# Designing a minibinder for a PBECR4 domain-containing protein

The target is a PBECR4 domain-containing protein: MMKRINLKDTLTDYQDNFVGKNCMVNTNYKPYSNCIIVFQLDDLYHLFGIHKLYKTTANKWVHNVLNDRFTMKDIVNHHKRNEVLDRIKHYNILHELFYDGKNFECIVEKDIRQNSMKLTLLFLKNGKKMVIVLGFRKDKNDKFHPVTLHEHYGNRYTGLRRTKITNITIE

The starting minibinder is: SEDEYRAKKLAEFGKFYVEANPETPLAKYVDKMLKENDDGGKYPLALAEELMRLVDEEIKKNQ

Structure prediction before any mutation:
Amino acid sequence: MMKRINLKDTLTDYQDNFVGKNCMVNTNYKPYSNCIIVFQLDDLYHLFGIHKLYKTTANKWVHNVLNDRFTMKDIVNHHKRNEVLDRIKHYNILHELFYDGKNFECIVEKDIRQNSMKLTLLFLKNGKKMVIVLGFRKDKNDKFHPVTLHEHYGNRYTGLRRTKITNITIE
Amino acid sequence: SEDEYRAKKLAEFGKFYVEANPETPLAKYVDKMLKENDDGGKYPLALAEELMRLVDEEIKKNQ
């Protein structure tokens, strides 16, 4: 990706296009036939891995970004910068999956192996010998929340059963 | 290969550094070296690792 990233614009895009939208993913796996996804602006603090660089609250971080007190310079000039850069560079896959109708593979909880993050739903974008992983966790009210965005090199997901995505709506 | 993946990834991190710090001498050097050694999107691993070492040292120096 070598496009310039503006962090405030990224959070504003997420607020405008994801937060508060009615988002549903339908699959051919009956327990997950109607997955309701809830997006919150403070998801991005953990989703981008900011918590690994700066110990604050997700809400404080969001406030600082929107008021120009935290920018990409604060990420790039940190010794753990690559933890965030390796995630934030893939932000556009949210648009690709939920708005642009791009094809993603889907793996549901029963088929996820080595699941220390207790993910319940994954979407994979295949690349050259790597995949981009967008992972969700189901809450106590059966709503799915994004919790991880990262790339993976290797074959961890190669042999896992895929579940068919039958429809995605966001409005 | 894993080496190609790693080299490409380190080069991407270098490009982020260049973008955020465009006027610094190190960023100008990193940008030059990446452009001169770009072989269809592939980079020598030793070069990419050296550039990242330089960036890491610069960041530590300025903390």

All structures and changes in binding described here are computed, not measured.

Trial 1. What changing binder Phe13 to Lys and Lys15 to Arg does is boost predicted binding. Phe13, in the first helix, lies against the target's Asn82, Leu85 and Asp86. Lysine's hydrocarbon stem keeps the first two contacts while its charged tip forms a salt bridge with Asp86, a plausible source of the gain. Arg15 only grazes target Met2, where Lys15 packed. Both changes enter the baseline, the best design so far.

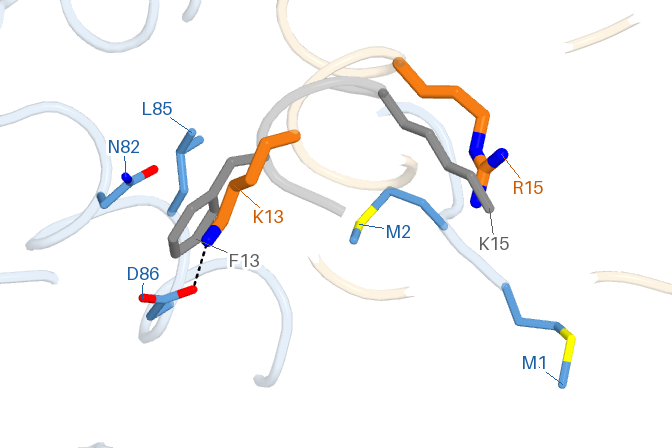
Phe13 to Lys and Lys15 to Arg near target Met2, Asn82, Leu85 and Asp86, with old side chains gray, new ones orange and target residues blue. The close-ups each come from a single predicted structure, whose polar contacts are dashed; the text follows the consensus of the predictions, so the two can differ.

Trial 2. Changing Phe16 to Arg and Gln63 to His makes the binder far inferior to the baseline in predicted binding. No reliable bound structure emerges. Phe16 nestles among the target's Met2, Ile5, Met72 and Leu85, a greasy patch likely to suit a charge poorly. The terminal Gln63 also has something to lose, a hydrogen bond to the backbone of target Asn77.

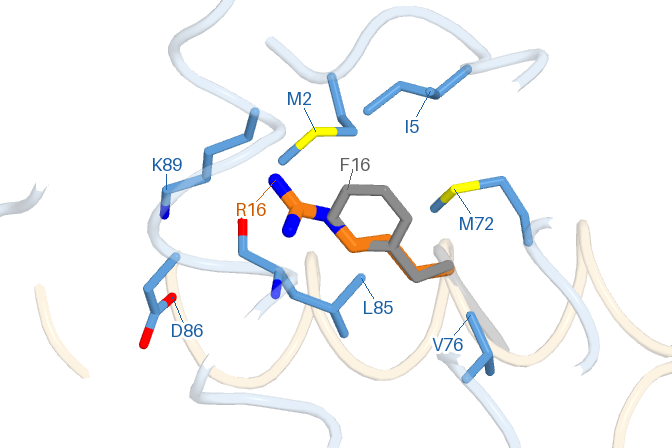
Phe16 to Arg, overlaid on the baseline pose near target Met2, Ile5, Met72 and Leu85.

Trial 3. With Glu19 changed to Gln and Ala20 to Gly, the binder is expected to associate far less readily, and its placement is uncertain. Glu19 rests on target Arg4, while Ala20 touches target Val76 and hydrogen-bonds through its backbone to Lys73. Glutamine removes a charge beside arginine, and glycine removes a methyl group and tends to loosen helices. Either could matter.

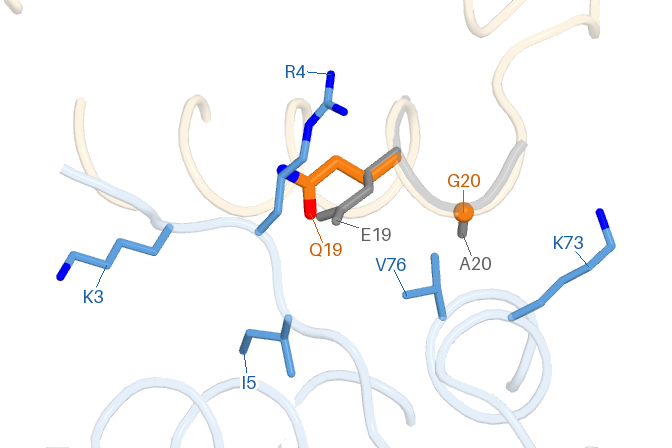
Glu19 to Gln and Ala20 to Gly, overlaid on the baseline pose near target Arg4, Lys73 and Val76.

Trial 4. The variant with Lys9 to Tyr and Ala27 to Gly looks like a better binder in the model. Lys9 forms a salt bridge with target Glu151 and a hydrogen bond with Tyr153. Tyrosine instead lies against target Asp86 and hydrogen-bonds to it. Position 27, in the second helix, has no lasting target contact either way, so Tyr9 is the likelier contributor. Both changes join the baseline.

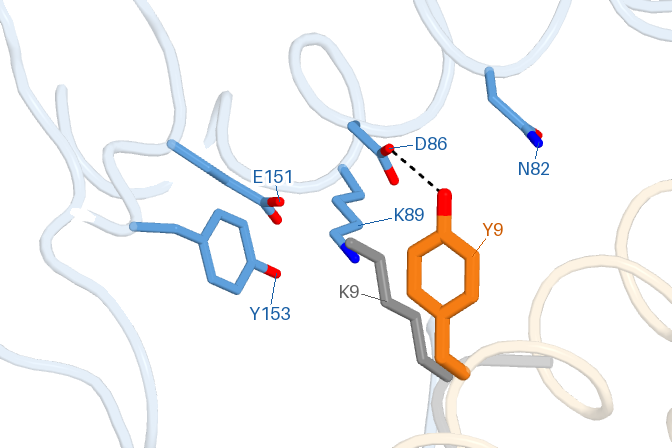
Lys9 to Tyr near target Asp86, Glu151 and Tyr153.

Trial 5. Changing Arg15 to Gln and Glu19 to Gln sharply reduces predicted binding, leaving no dependable pose. Arg15 hardly reaches the target, but Glu19 now forms a salt bridge with target Arg4 that neutral glutamine cannot reproduce.

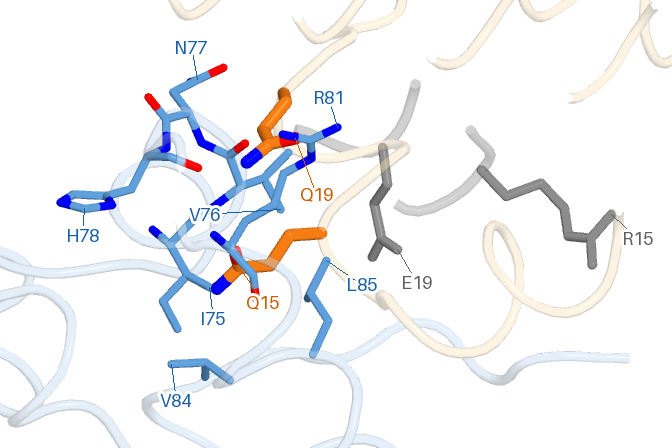
Glu19 to Gln and Arg15 to Gln, overlaid on the baseline pose, with target Val76, Asn77, Arg81 and Leu85.

Trial 6. In modelled binding, Arg15 to Gln with Ala20 to Gly is far inferior to the baseline. The complex is unresolved, but glycine would presumably weaken the close fit of Ala20 against target Lys73 and Val76. Gln15, Gln19 and Gly20 have appeared only in pairs, so their individual costs are unknown.

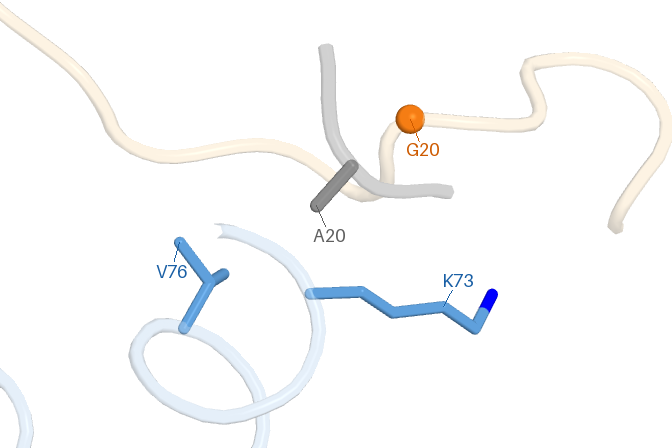
Ala20 to Gly, overlaid on the baseline pose near target Lys73 and Val76.

Trial 7. After changing Tyr9 to Lys and Lys13 to Gln, the binder is predicted to associate less readily. Lys9 bridges to target Asp86 and Glu151 and hydrogen-bonds to Tyr153. Gln13, however, keeps only target Asn82, giving up Leu85 and the Asp86 salt bridge. New charge pairs at position 9 apparently do not offset the combined losses.

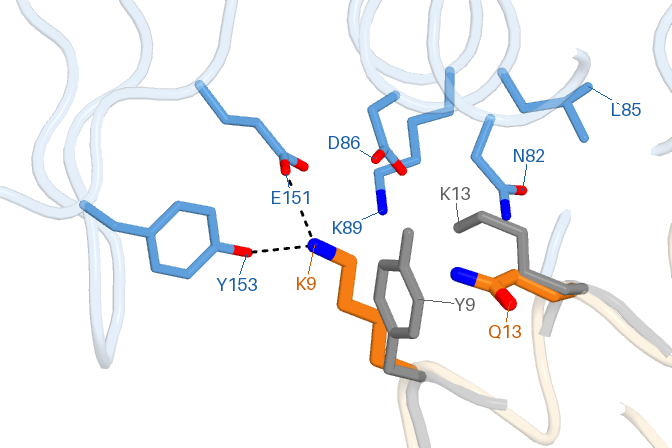
Tyr9 to Lys and Lys13 to Gln near target Asn82, Leu85, Asp86 and Glu151.

Trial 8. The variant with Tyr5 to Ile and Lys13 to Leu looks like a much worse binder in the prediction. Tyr5 lies against target Lys129 and Tyr153, hydrogen-bonding to the latter, whereas the shorter isoleucine holds no steady contact. Leu13 retains target Leu85 but loses Asn82 and Asp86. Purely hydrophobic side chains seem a poor match for these partly polar sites.

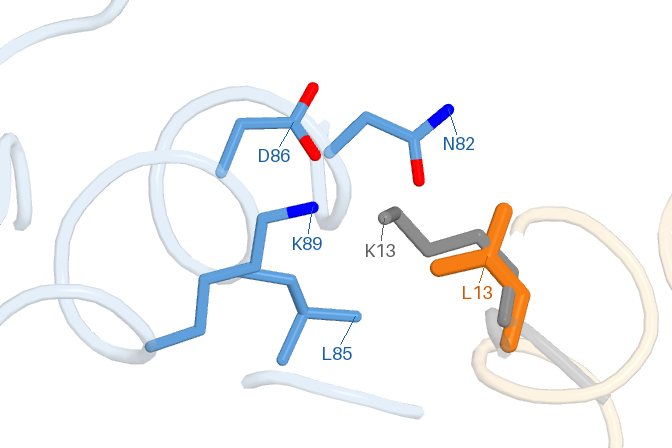
Lys13 to Leu near target Asn82, Leu85, Asp86 and Lys89.

Trial 9. What changing Glu2 to Val and Ile59 to Met does is greatly lower predicted binding, with no trustworthy pose. Valine cannot replace the salt bridge from Glu2 to target Lys129. Ile59, in the third helix, fits against target Asn77, His78, His79 and Arg81, where flexible methionine may settle less well.

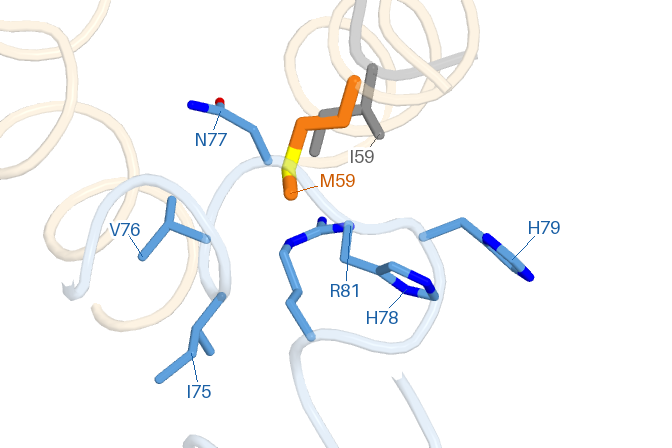
Ile59 to Met, overlaid on the baseline pose near target Asn77, His78, His79 and Arg81.

Trial 10. Changing Glu2 to Tyr and Val55 to Tyr leaves the binder far below the baseline in expected binding, and its position is unclear. The charge partner for target Lys129 is again removed. Val55 only brushes target Arg81, and a bulky ring there might crowd its neighbors.

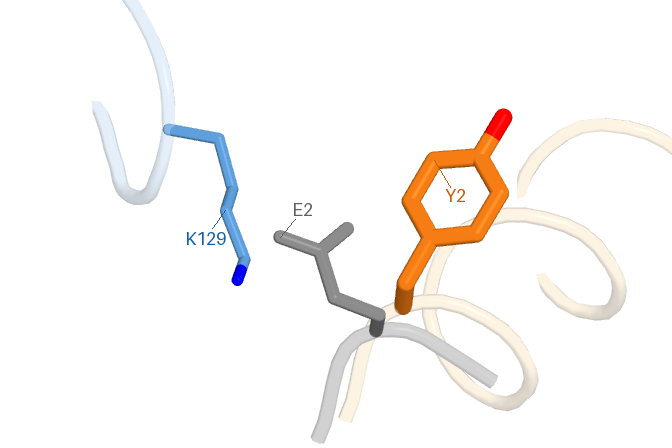
Glu2 to Tyr, overlaid on the baseline pose near target Lys129.

Trial 11. With Lys13 to Glu and Ala20 to Leu, association is predicted to be far less favorable. No firm structure results, but two strains are plausible. Glutamate would face the like-charged target Asp86, and leucine may be too large for the space beside target Lys73 and Val76.

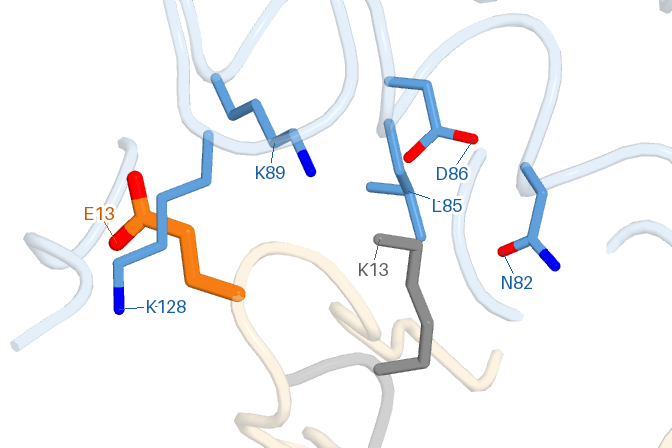
Lys13 to Glu, overlaid on the baseline pose near target Leu85, Asp86 and Lys89.

Trial 12. The variant with Tyr17 to Phe and Asn21 to Tyr looks much worse in modelled binding. Without the hydroxyl, residue 17 no longer holds target Val76. Asn21, in the loop after the first helix, hydrogen-bonds to target Lys73 and Asn77; tyrosine keeps the Asn77 bond but merely leans on Lys73. Farther away, Tyr9 loses target Asp86, suggesting that the disturbance spreads along the helix despite some new contacts.

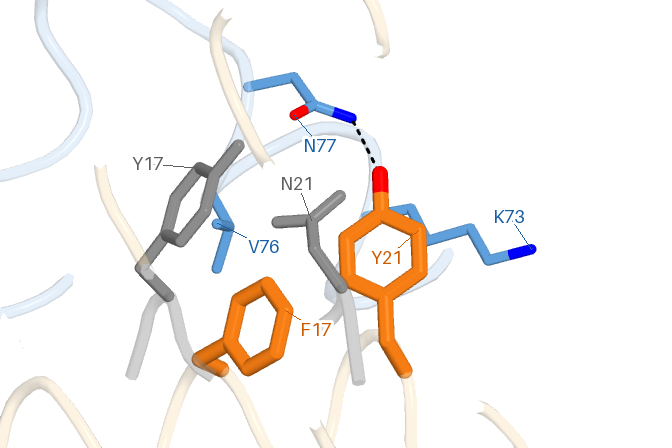
Asn21 to Tyr and Tyr17 to Phe near target Lys73, Val76 and Asn77.

Trial 13. Changing Tyr17 to Ser and Gln63 to Thr cuts predicted binding steeply, and the binder cannot be placed reliably. Both replacements keep polarity but shorten the side chain, probably putting target Val76 and the Asn77 backbone, respectively, out of reach.

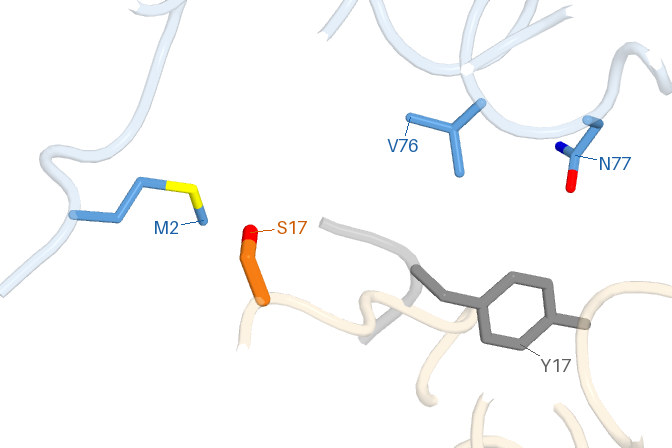
Tyr17 to Ser, overlaid on the baseline pose near target Val76 and Asn77.

Trial 14. In predicted binding, Glu19 to Asn with Pro22 to Ser is far inferior to the baseline. Short, neutral Asn19 loses target Arg4. Position 22 has no stable target contact before or after, though proline may stiffen the loop. The binder shifts, separating Tyr5 from target Tyr153 and Phe16 from target Met72.

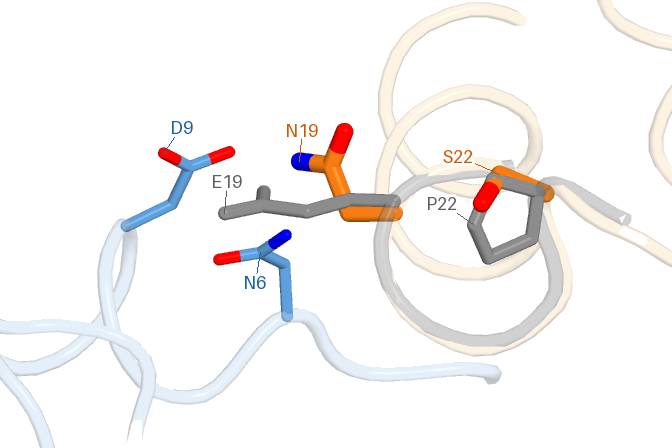
Glu19 to Asn and Pro22 to Ser, with the old binder overlaid on the new pose, near target Asn6 and Asp9.

Trial 15. With Glu2 to Leu and Lys13 to Leu, the binder is expected to associate far less readily, and no credible pose appears. The likely cost is two salt bridges, to target Lys129 and Asp86, which leucine cannot form.

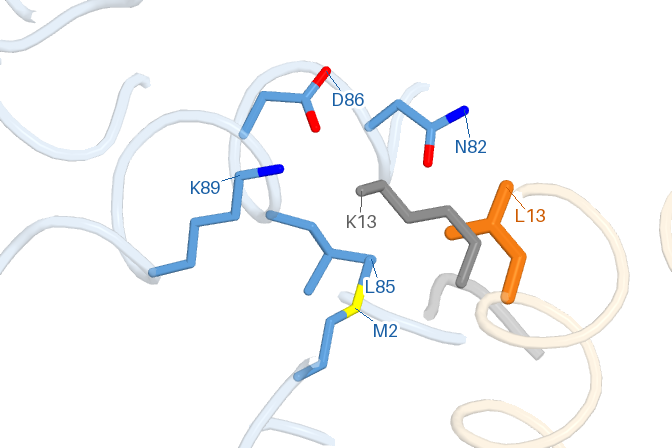
Lys13 to Leu near target Asn82, Leu85 and Asp86.

Trial 16. The variant with Phe16 to Gln and Glu19 to Phe looks like a far worse binder in the computation, with its pose undetermined. It offers a polar group to the hydrophobic patch around target Ile5 and Leu85, and an uncharged ring to target Arg4, probably mismatching both sites.

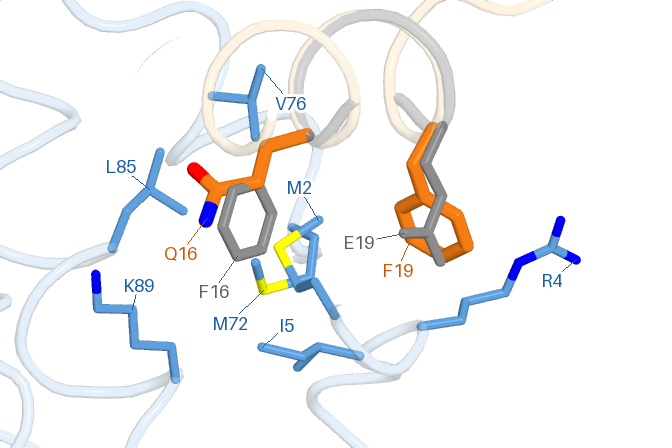
Phe16 to Gln and Glu19 to Phe, overlaid on the baseline pose near target Arg4, Ile5, Met72 and Leu85.

The best design is that of trial 4, carrying Tyr9, Lys13, Arg15 and Gly27. It is predicted to bind far better than the start, through a confidently modelled interface.

Its sequence is: SEDEYRAKYLAEKGRFYVEANPETPLGKYVDKMLKENDDGGKYPLALAEELMRLVDEEIKKNQ

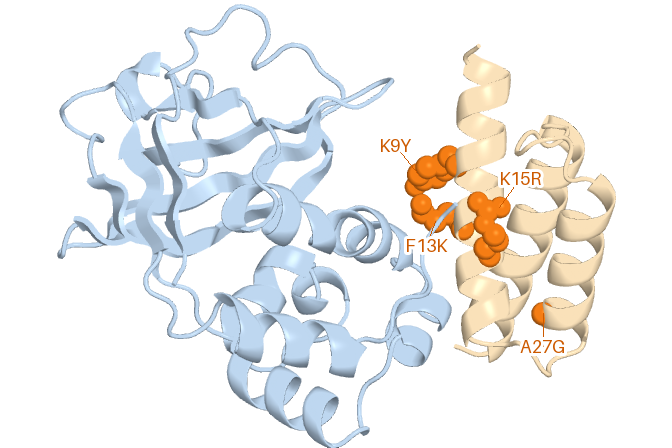
The final complex, with the target pale blue, the binder pale orange and the changed side chains as orange spheres.

Because every change came paired, the lessons for single positions are inferences. The predictions favor a first helix with a hydrophobic center: Phe16 against the target's Met2, Ile5, Met72 and Leu85, followed by Tyr17 and a small Ala20 against target Val76. Around it they favor complementary charges, with binder Glu2, Glu12, Lys13 and Glu19 meeting target Lys129, Lys89, Asp86 and Arg4, respectively. Tyrosines at 5 and 9 combine packing with hydrogen bonds to target Tyr153 and Asp86.

Along the target's stretch from Lys73 to Arg81, the favored design uses Asn21 and Gln63 for hydrogen bonds, Ile59 for packing and Asp56 for a salt bridge, though Asp56, like Glu12, was never varied. The predictions argue against neutralizing or reversing the paired charges, making position 16 polar, shrinking the tyrosines, or changing the size of Ala20.